# Side-chain changes in a minibinder against a bacterial single-stranded DNA-binding protein

The target was a bacterial single-stranded DNA-binding protein.

Target sequence: MWNNRVILSGNLVKDVEVKVTEGESSKHVANFTVAVQRPQSKDAVADFINCVAWGQPADYLGQYGKKGSHITIEGELRTRNYERDGQKVYVTEIYVSSCHVEKKKDIEESMEEE

Starting binder sequence: SMSYKEMFEAFANGEEPTVEAYFGALQYIAQPGSKISEKMLDKYFDAQDAFLDNLTDEQEEILYG

Co-folded model of the target and the binder:
Amino acid sequence: MWNNRVILSGNLVKDVEVKVTEGESSKHVANFTVAVQRPQSKDAVADFINCVAWGQPADYLGQYGKKGSHITIEGELRTRNYERDGQKVYVTEIYVSSCHVEKKKDIEESMEEE
Amino acid sequence: SMSYKEMFEAFANGEEPTVEAYFGALQYIAQPGSKISEKMLDKYFDAQDAFLDNLTDEQEEILYG
């Protein structure tokens, strides 16, 4: 079978909000962005990665995914496009199959205890 | 035609609640080195929430099939 798998870790740029689709069956979806640091960049450049989660992963992120949270996701790359009046716009997104939100450590609390 | 930066700004300001402008905004944010203020990012995320909460049937089909 064809391989299409992405695994990355980064930080949420905002709280994740879950939406319910209006179609024949209501489905939960979360559209969110992850900031991913380039490990060898001298300029501390981050890449903003667009992600989509459906169902249980979406609900999990809606409950635990806060601005600044460090997360690890696994999913597949998908591209979408939309054409209007001869103009095409392309988007690449990660469709999330699983994710994990690391609990935020209070840096002040850690410094005081250690 | 609008540049990705113009699509981002129009979308973030609520002026172009369209799939085209949304996709352009997503692409603009994804570009390395884009200089987007925290204030404009906040506006964009507010606009994203509003747009996704108020999709037409056609827009929902395009986005979520």

All structures and outcomes were computed rather than measured, and each effect came from comparing how predicted interfaces scored.

## The binder's first two helices

The first round put phenylalanine in place of the binder's Met7, and the variant came out behind in the prediction. Met7, in the first helix, had rested against the target's Val89. The variant could not be placed reliably on the target, so contacts offered no explanation, and the starting design remained the current lead.

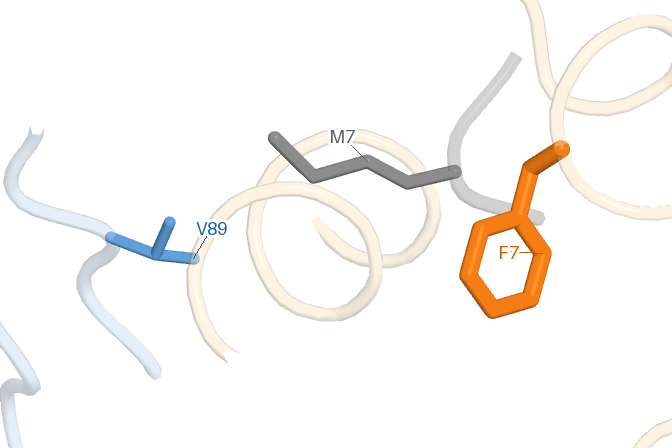
Phenylalanine (orange) in place of Met7 (gray) near the target's Val89 (blue), with the variant overlaid on the earlier pose. Here and below, any dashes link polar atoms that lie close in one sampled model; a bond that most other predictions lack is treated as absent in the text.

Phenylalanine in place of Met7 was then combined with leucine in place of Glu20 and valine in place of Ile29. Computed binding went up, and all three changes were kept. Phe7 now lay against the target's Gln87 and Val89. In the second helix, Glu20 had touched the target's Tyr82, whereas Leu20 also reached Arg84 and Val89, and the binder's Val29 preserved the contact with target Phe48. A nonpolar leucine plausibly suited the tyrosine and valine better than an acid did, although no change could be credited individually.

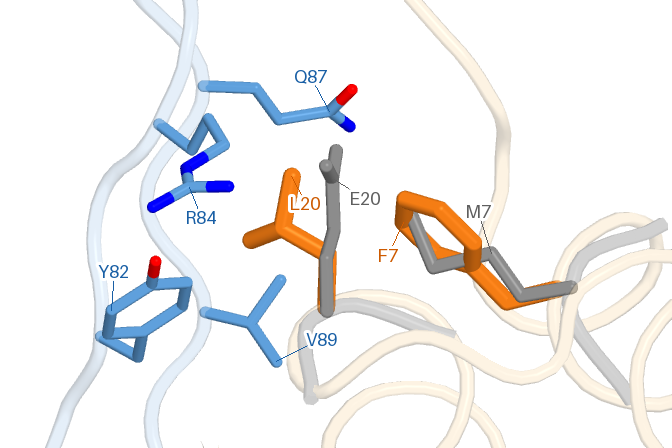
Leucine in place of Glu20 and phenylalanine in place of Met7, with the target's Tyr82, Arg84, Gln87 and Val89.

## The target's Glu22 loop and Tyr82 region

Glutamate in place of Pro32, together with glutamine in place of Glu60, was predicted to boost binding greatly, and this design became the current lead. Pro32 had only grazed the target, and Glu32 made no lasting contact. In the fourth helix, Gln60 retained the packing against target Thr21 and Glu22 and the hydrogen bond to the Glu22 backbone, but no longer set one negative charge beside another. Relief of that repulsion was a likely contributor, though it was not tested separately.

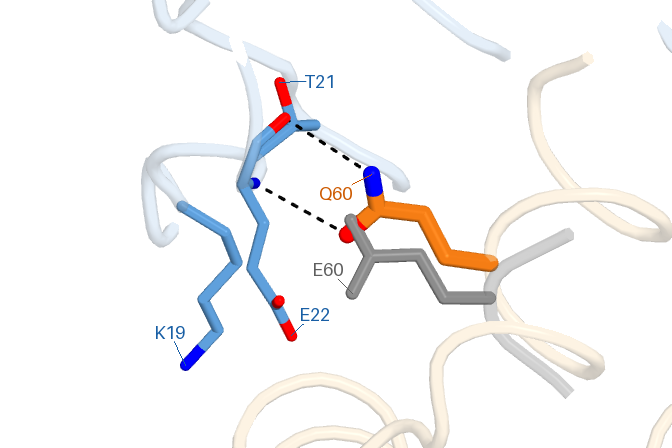
Glutamine in place of Glu60, with the target's Lys19, Thr21 and Glu22.

With phenylalanine in place of Leu20, the design was inferior by the score. Leucine had sat against the target's Tyr82 and Val89, and the ring extended this to Glu83, Arg84, Gln87 and Lys88. The added neighbours were all polar or charged, and perhaps made poor partners for a bulky hydrophobic group.

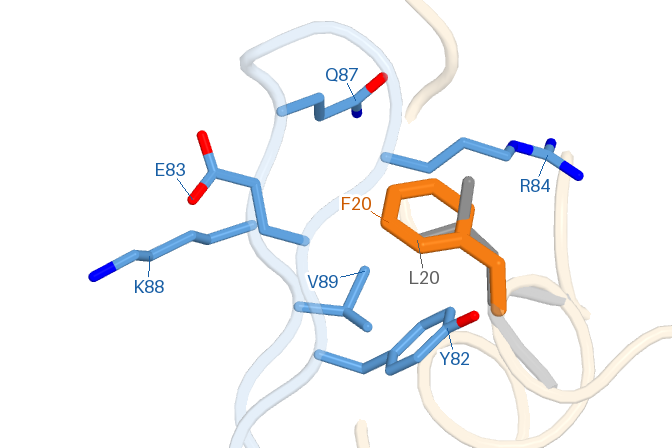
Phenylalanine in place of Leu20, with the target's Tyr82, Glu83, Arg84, Gln87, Lys88 and Val89.

## Contacts across the target's strands

Computed binding fell sharply with methionine in place of Tyr64. Near the end of the fourth helix, the tyrosine had packed against the target's Thr21, Val29 and Trp54 and formed a hydrogen bond with Asn31. Methionine kept the packing but lost the bond, and several contacts elsewhere lapsed. The site appeared to favor a rigid ring with a polar tip.

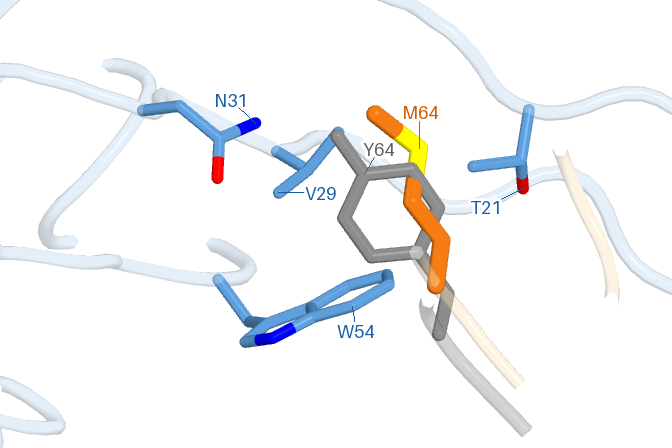
Methionine in place of Tyr64, with the target's Thr21, Val29, Asn31 and Trp54.

The next round paired proline in place of Gly33 with valine in place of Leu63, and came out far behind in the prediction. Pro33 pressed against the target's Phe48, which glycine had only brushed, and Val63 kept the backbone hydrogen bond to target Arg80. However, the binder's Leu26 lost its backbone bond to target Asn50 and its packing on Val91, and binder Glu38 lost its salt bridge to Lys67. Proline and valine both suit helices poorly, so either might have shifted the binder.

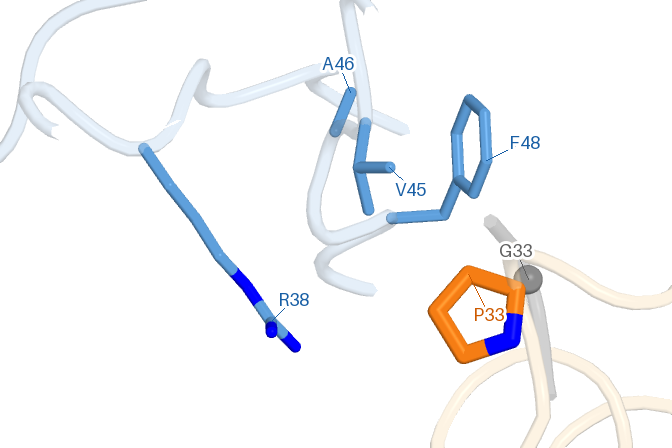
Proline in place of Gly33 near the target's Arg38, Val45, Ala46 and Phe48, with the old binder overlaid on the new pose.

Alanine in place of Phe23 was predicted to diminish binding severely. From the second helix, the ring had covered the target's Arg80, Tyr82, Val89 and Val91. A methyl group could not span that surface, and the variant had no dependable bound arrangement, suggesting that Phe23 anchored the binder.

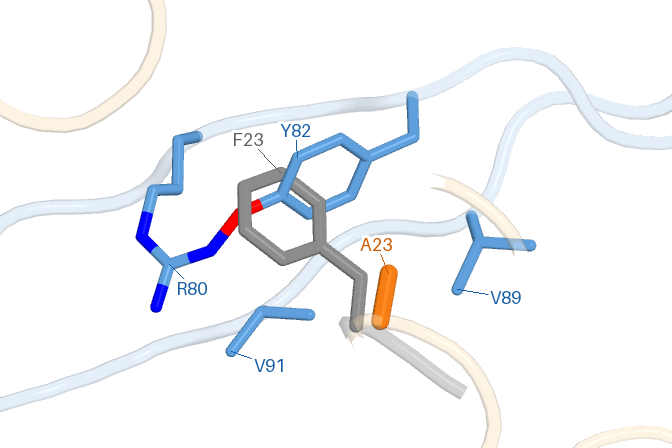
Alanine in place of Phe23, with the target's Arg80, Tyr82, Val89 and Val91.

Glutamate in place of Gln59 proved superior by the score and was carried forward. Neither side chain touched the target consistently from this position in the fourth helix. The binder's Phe23 regained a contact with target Asn81, but the contacts did not clearly explain the gain.

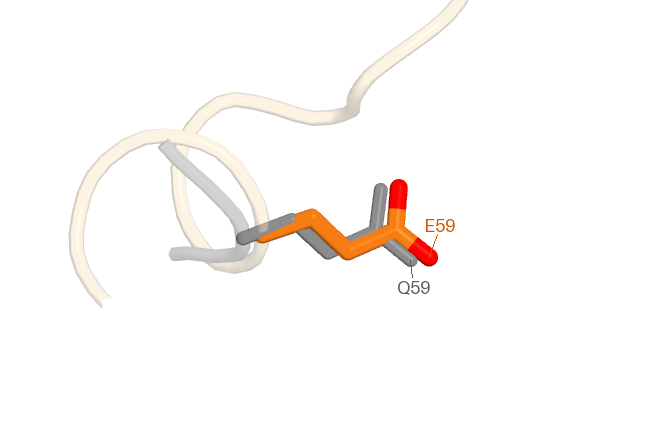
Glutamate in place of Gln59, with no target residue near enough to be drawn.

When glutamate was put in place of Phe23, computed binding dropped steeply. The acid formed a salt bridge with the target's Arg80 and still touched Val91, but gave up the ring's contacts with Asn81, Tyr82 and Val89. The binder's Met2 and Phe7 also lost hold of target Gln87. An ion pair seemed a poor exchange for broad nonpolar packing.

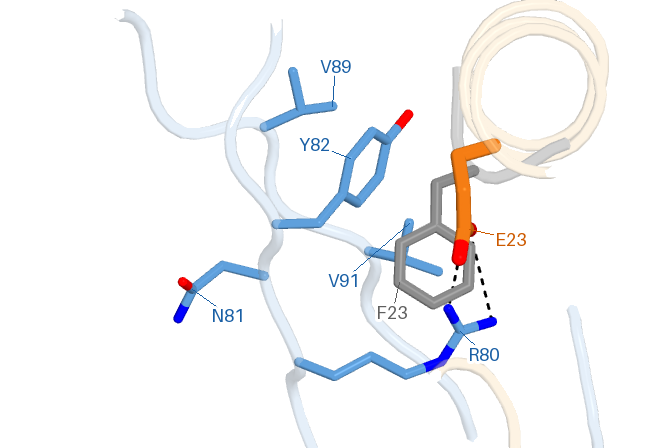
Glutamate in place of Phe23, with the target's Arg80, Asn81, Tyr82, Val89 and Val91.

## The binder's termini and middle helices

Isoleucine in place of Met2 left the design behind in the prediction. In the binder's N-terminal loop, isoleucine kept methionine's backbone hydrogen bond to target Gln87 and added packing against it. Meanwhile, binder Phe7 lost Gln87 and Phe23 lost target Asn81, so the new contact may have come at the expense of existing ones.

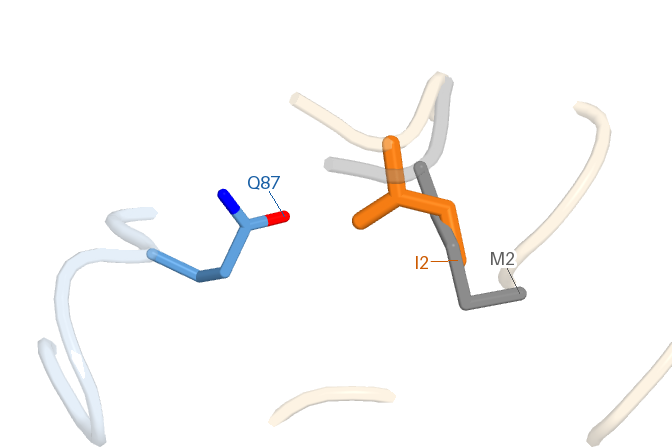
Isoleucine in place of Met2, with the target's Gln87.

Proline in place of the binder's Val29 was far inferior by the score. Valine had leaned on the target's Phe48, whereas the variant yielded no trustworthy complex. Proline lacks the amide hydrogen needed for helical bonding and may have distorted the second helix.

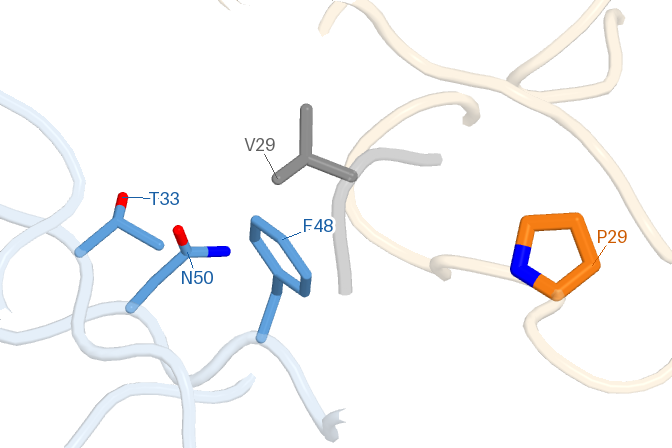
Proline in place of the binder's Val29 near the target's Thr33, Phe48 and Asn50, with the variant overlaid on the earlier pose.

The following round introduced glycine in place of Ser1, aspartate in place of Glu38 and phenylalanine in place of Tyr64. Computed binding went down. Gly1, like serine, merely skimmed the target's Gln87. In the third helix, the shorter Asp38 lost the salt bridge to target Lys67. Phe64 stayed against the target's Val29 and Trp54 and touched Thr21, but had no hydroxyl to bond with Asn31. Either lost polar interaction could have mattered.

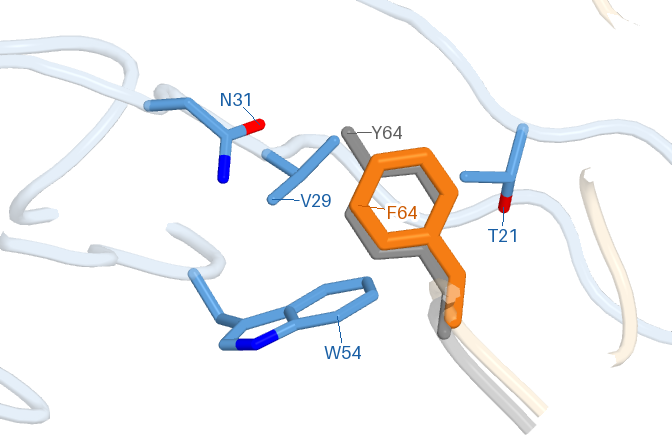
Phenylalanine in place of Tyr64, with the target's Thr21, Val29, Asn31 and Trp54.

Alanine in place of Phe23, this time in the design carrying Glu59, again came out far behind in the prediction. Without the ring that had bridged the target's Arg80, Asn81, Tyr82, Val89 and Val91, the binder's placement was once more uncertain.

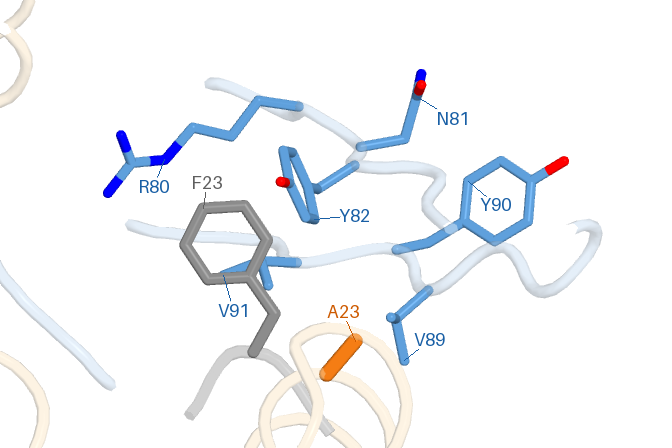
Alanine in place of Phe23 near the target's Arg80, Asn81, Tyr82, Val89, Tyr90 and Val91, with the variant overlaid on the earlier pose.

Arginine in place of Glu38 and tryptophan in place of Phe45, both in the third helix, were together predicted to diminish binding greatly. Arg38 lost the salt bridge, as expected for a positive charge facing the target's Lys67. Phe45 had fitted against target Val13, Lys14 and Thr33, while the larger Trp45 kept only Val13 and reached Phe48 instead. The binder's Leu52 and Asp53 also lost contacts with target Lys19. The effects of charge and bulk could not be separated.

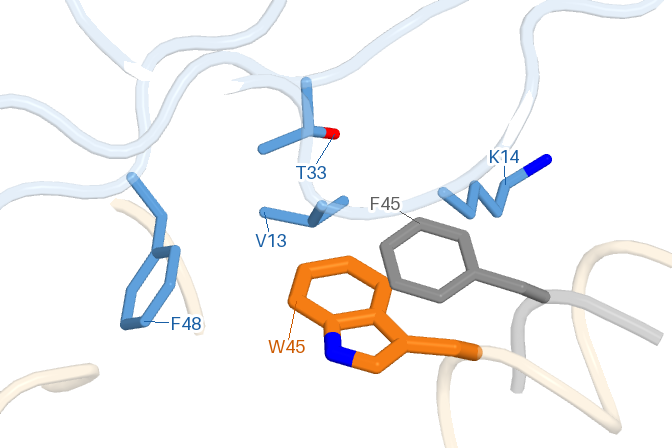
Tryptophan in place of Phe45, with the target's Val13, Lys14, Thr33 and Phe48.

Tryptophan in place of Ala30 left computed binding essentially unchanged and was not retained. From the second helix, alanine had scarcely reached the target's Phe48 and Asn50, whereas tryptophan spread over Ile49, Asn50, Leu77, Thr92, Glu93 and Ile94. Losses elsewhere, including the salt bridge between binder Glu38 and target Lys67, may have offset the extra packing.

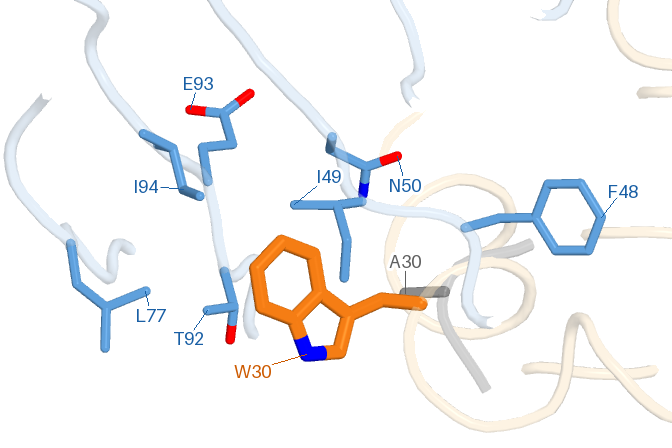
Tryptophan in place of Ala30, with the target's Phe48, Ile49, Asn50, Leu77, Thr92, Glu93 and Ile94.

A design with isoleucine in place of Phe45 and phenylalanine in place of Tyr64 was markedly inferior by the score. It removed both the ring lying on the target's Val13, Lys14 and Thr33 and the hydroxyl bonded to Asn31. No reliable complex emerged, and the cost could not be divided between the changes.

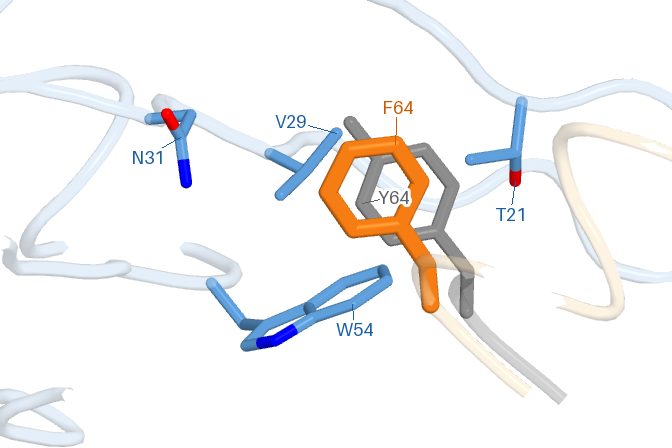
Phenylalanine in place of Tyr64, with the target's Thr21, Val29, Asn31 and Trp54.

## The surface around the target's Val89

With phenylalanine in place of Tyr4, computed binding rose, giving a new current lead. Both rings packed against the target's Val89 from the first helix, and the binder's distant Tyr64 regained contact with target Thr21. A hydroxyl may have been unhelpful beside the nonpolar valine, although the nearly identical contacts left the cause open.

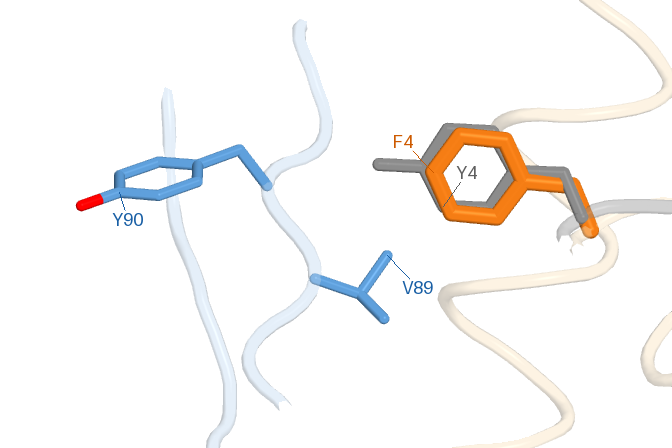
Phenylalanine in place of Tyr4, with the target's Val89 and Tyr90.

Tryptophan in place of Leu20 came out well behind in the prediction, by a wide margin. It added the target's Arg84 and Gln87 to leucine's contacts with Tyr82 and Val89, while binder Leu52 lost target Lys19. As with phenylalanine here, a large ring seemed to fit less well than leucine despite touching more of the target.

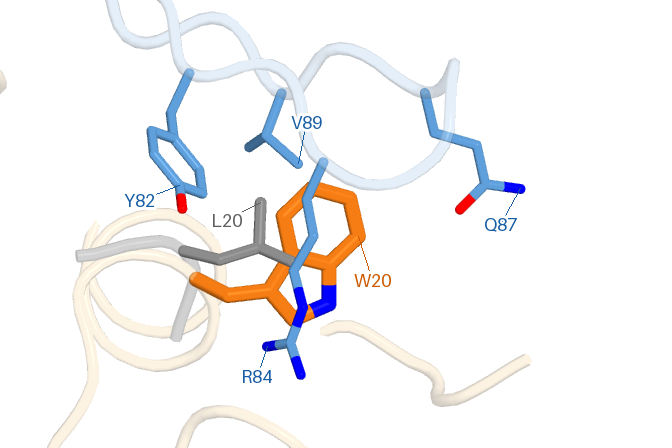
Tryptophan in place of Leu20, with the target's Tyr82, Arg84, Gln87 and Val89.

Phenylalanine in place of Met2, methionine in place of Val19 and asparagine in place of Phe23 were jointly predicted to diminish binding. Phe2 kept the backbone bond to the target's Gln87, and Met19 stayed on Tyr82. Asn23 formed a hydrogen bond with target Arg80 and touched Val89 and Val91, but lost Asn81 and Tyr82, while binder Leu63 lost its backbone bond to Arg80. Given the earlier rounds, removal of the Phe23 ring was the likeliest cause, though not an isolated one.

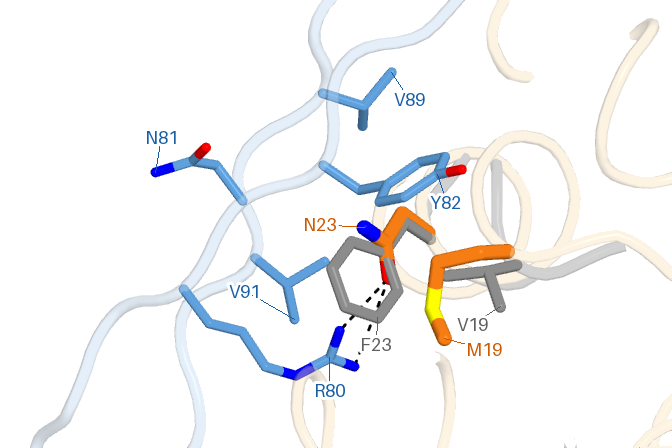
Asparagine in place of Phe23 and methionine in place of Val19, with the target's Arg80, Asn81, Tyr82, Val89 and Val91.

## The resulting design

The best design overall carried Phe4, Phe7, Leu20, Val29, Glu32, Glu59 and Gln60. It came out far ahead of the starting binder in the prediction, and its interface was modelled with confidence.

Final binder sequence: SMSFKEFFEAFANGEEPTVLAYFGALQYVAQEGSKISEKMLDKYFDAQDAFLDNLTDEEQEILYG

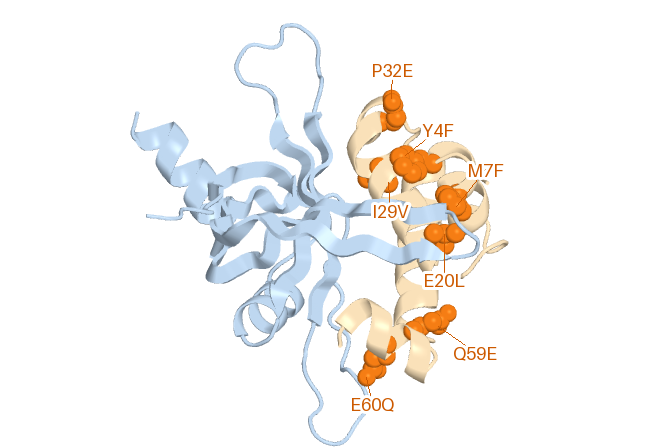
The final complex, with the target in pale blue, the binder in pale orange and the side chains that differ from the start as orange spheres.

## What the target favored

The predictions favored a nonpolar cluster over the target's Tyr82, Val89 and Val91, centred on the binder's Phe23. Beside it, leucine was preferred to larger rings at binder position 20, and phenylalanine to tyrosine at position 4. Phe7 came out ahead only in combination with other changes.

Elsewhere, the favored designs kept Tyr64, with its ring against target Trp54 and its hydroxyl bonded to Asn31, and Phe45 against target Val13, Lys14 and Thr33, although Phe45 was never varied alone. The binder's Glu38, Asp42, Asp49 and Asp53 met the target's Lys67, Lys14 and Lys19 with opposite charges, while neutral Gln60 faced the acidic Glu22. Backbone hydrogen bonds from binder Met2, Leu26 and Leu63 reached target Gln87, Asn50 and Arg80, respectively.

The predictions weighed against small or polar residues at binder position 23, removal of the Tyr64 hydroxyl, and proline in the second helix. Designs that shortened the acid at position 38 or reversed its charge also fell behind, though always alongside other changes. Bulk that merely added contacts brought no predicted gain.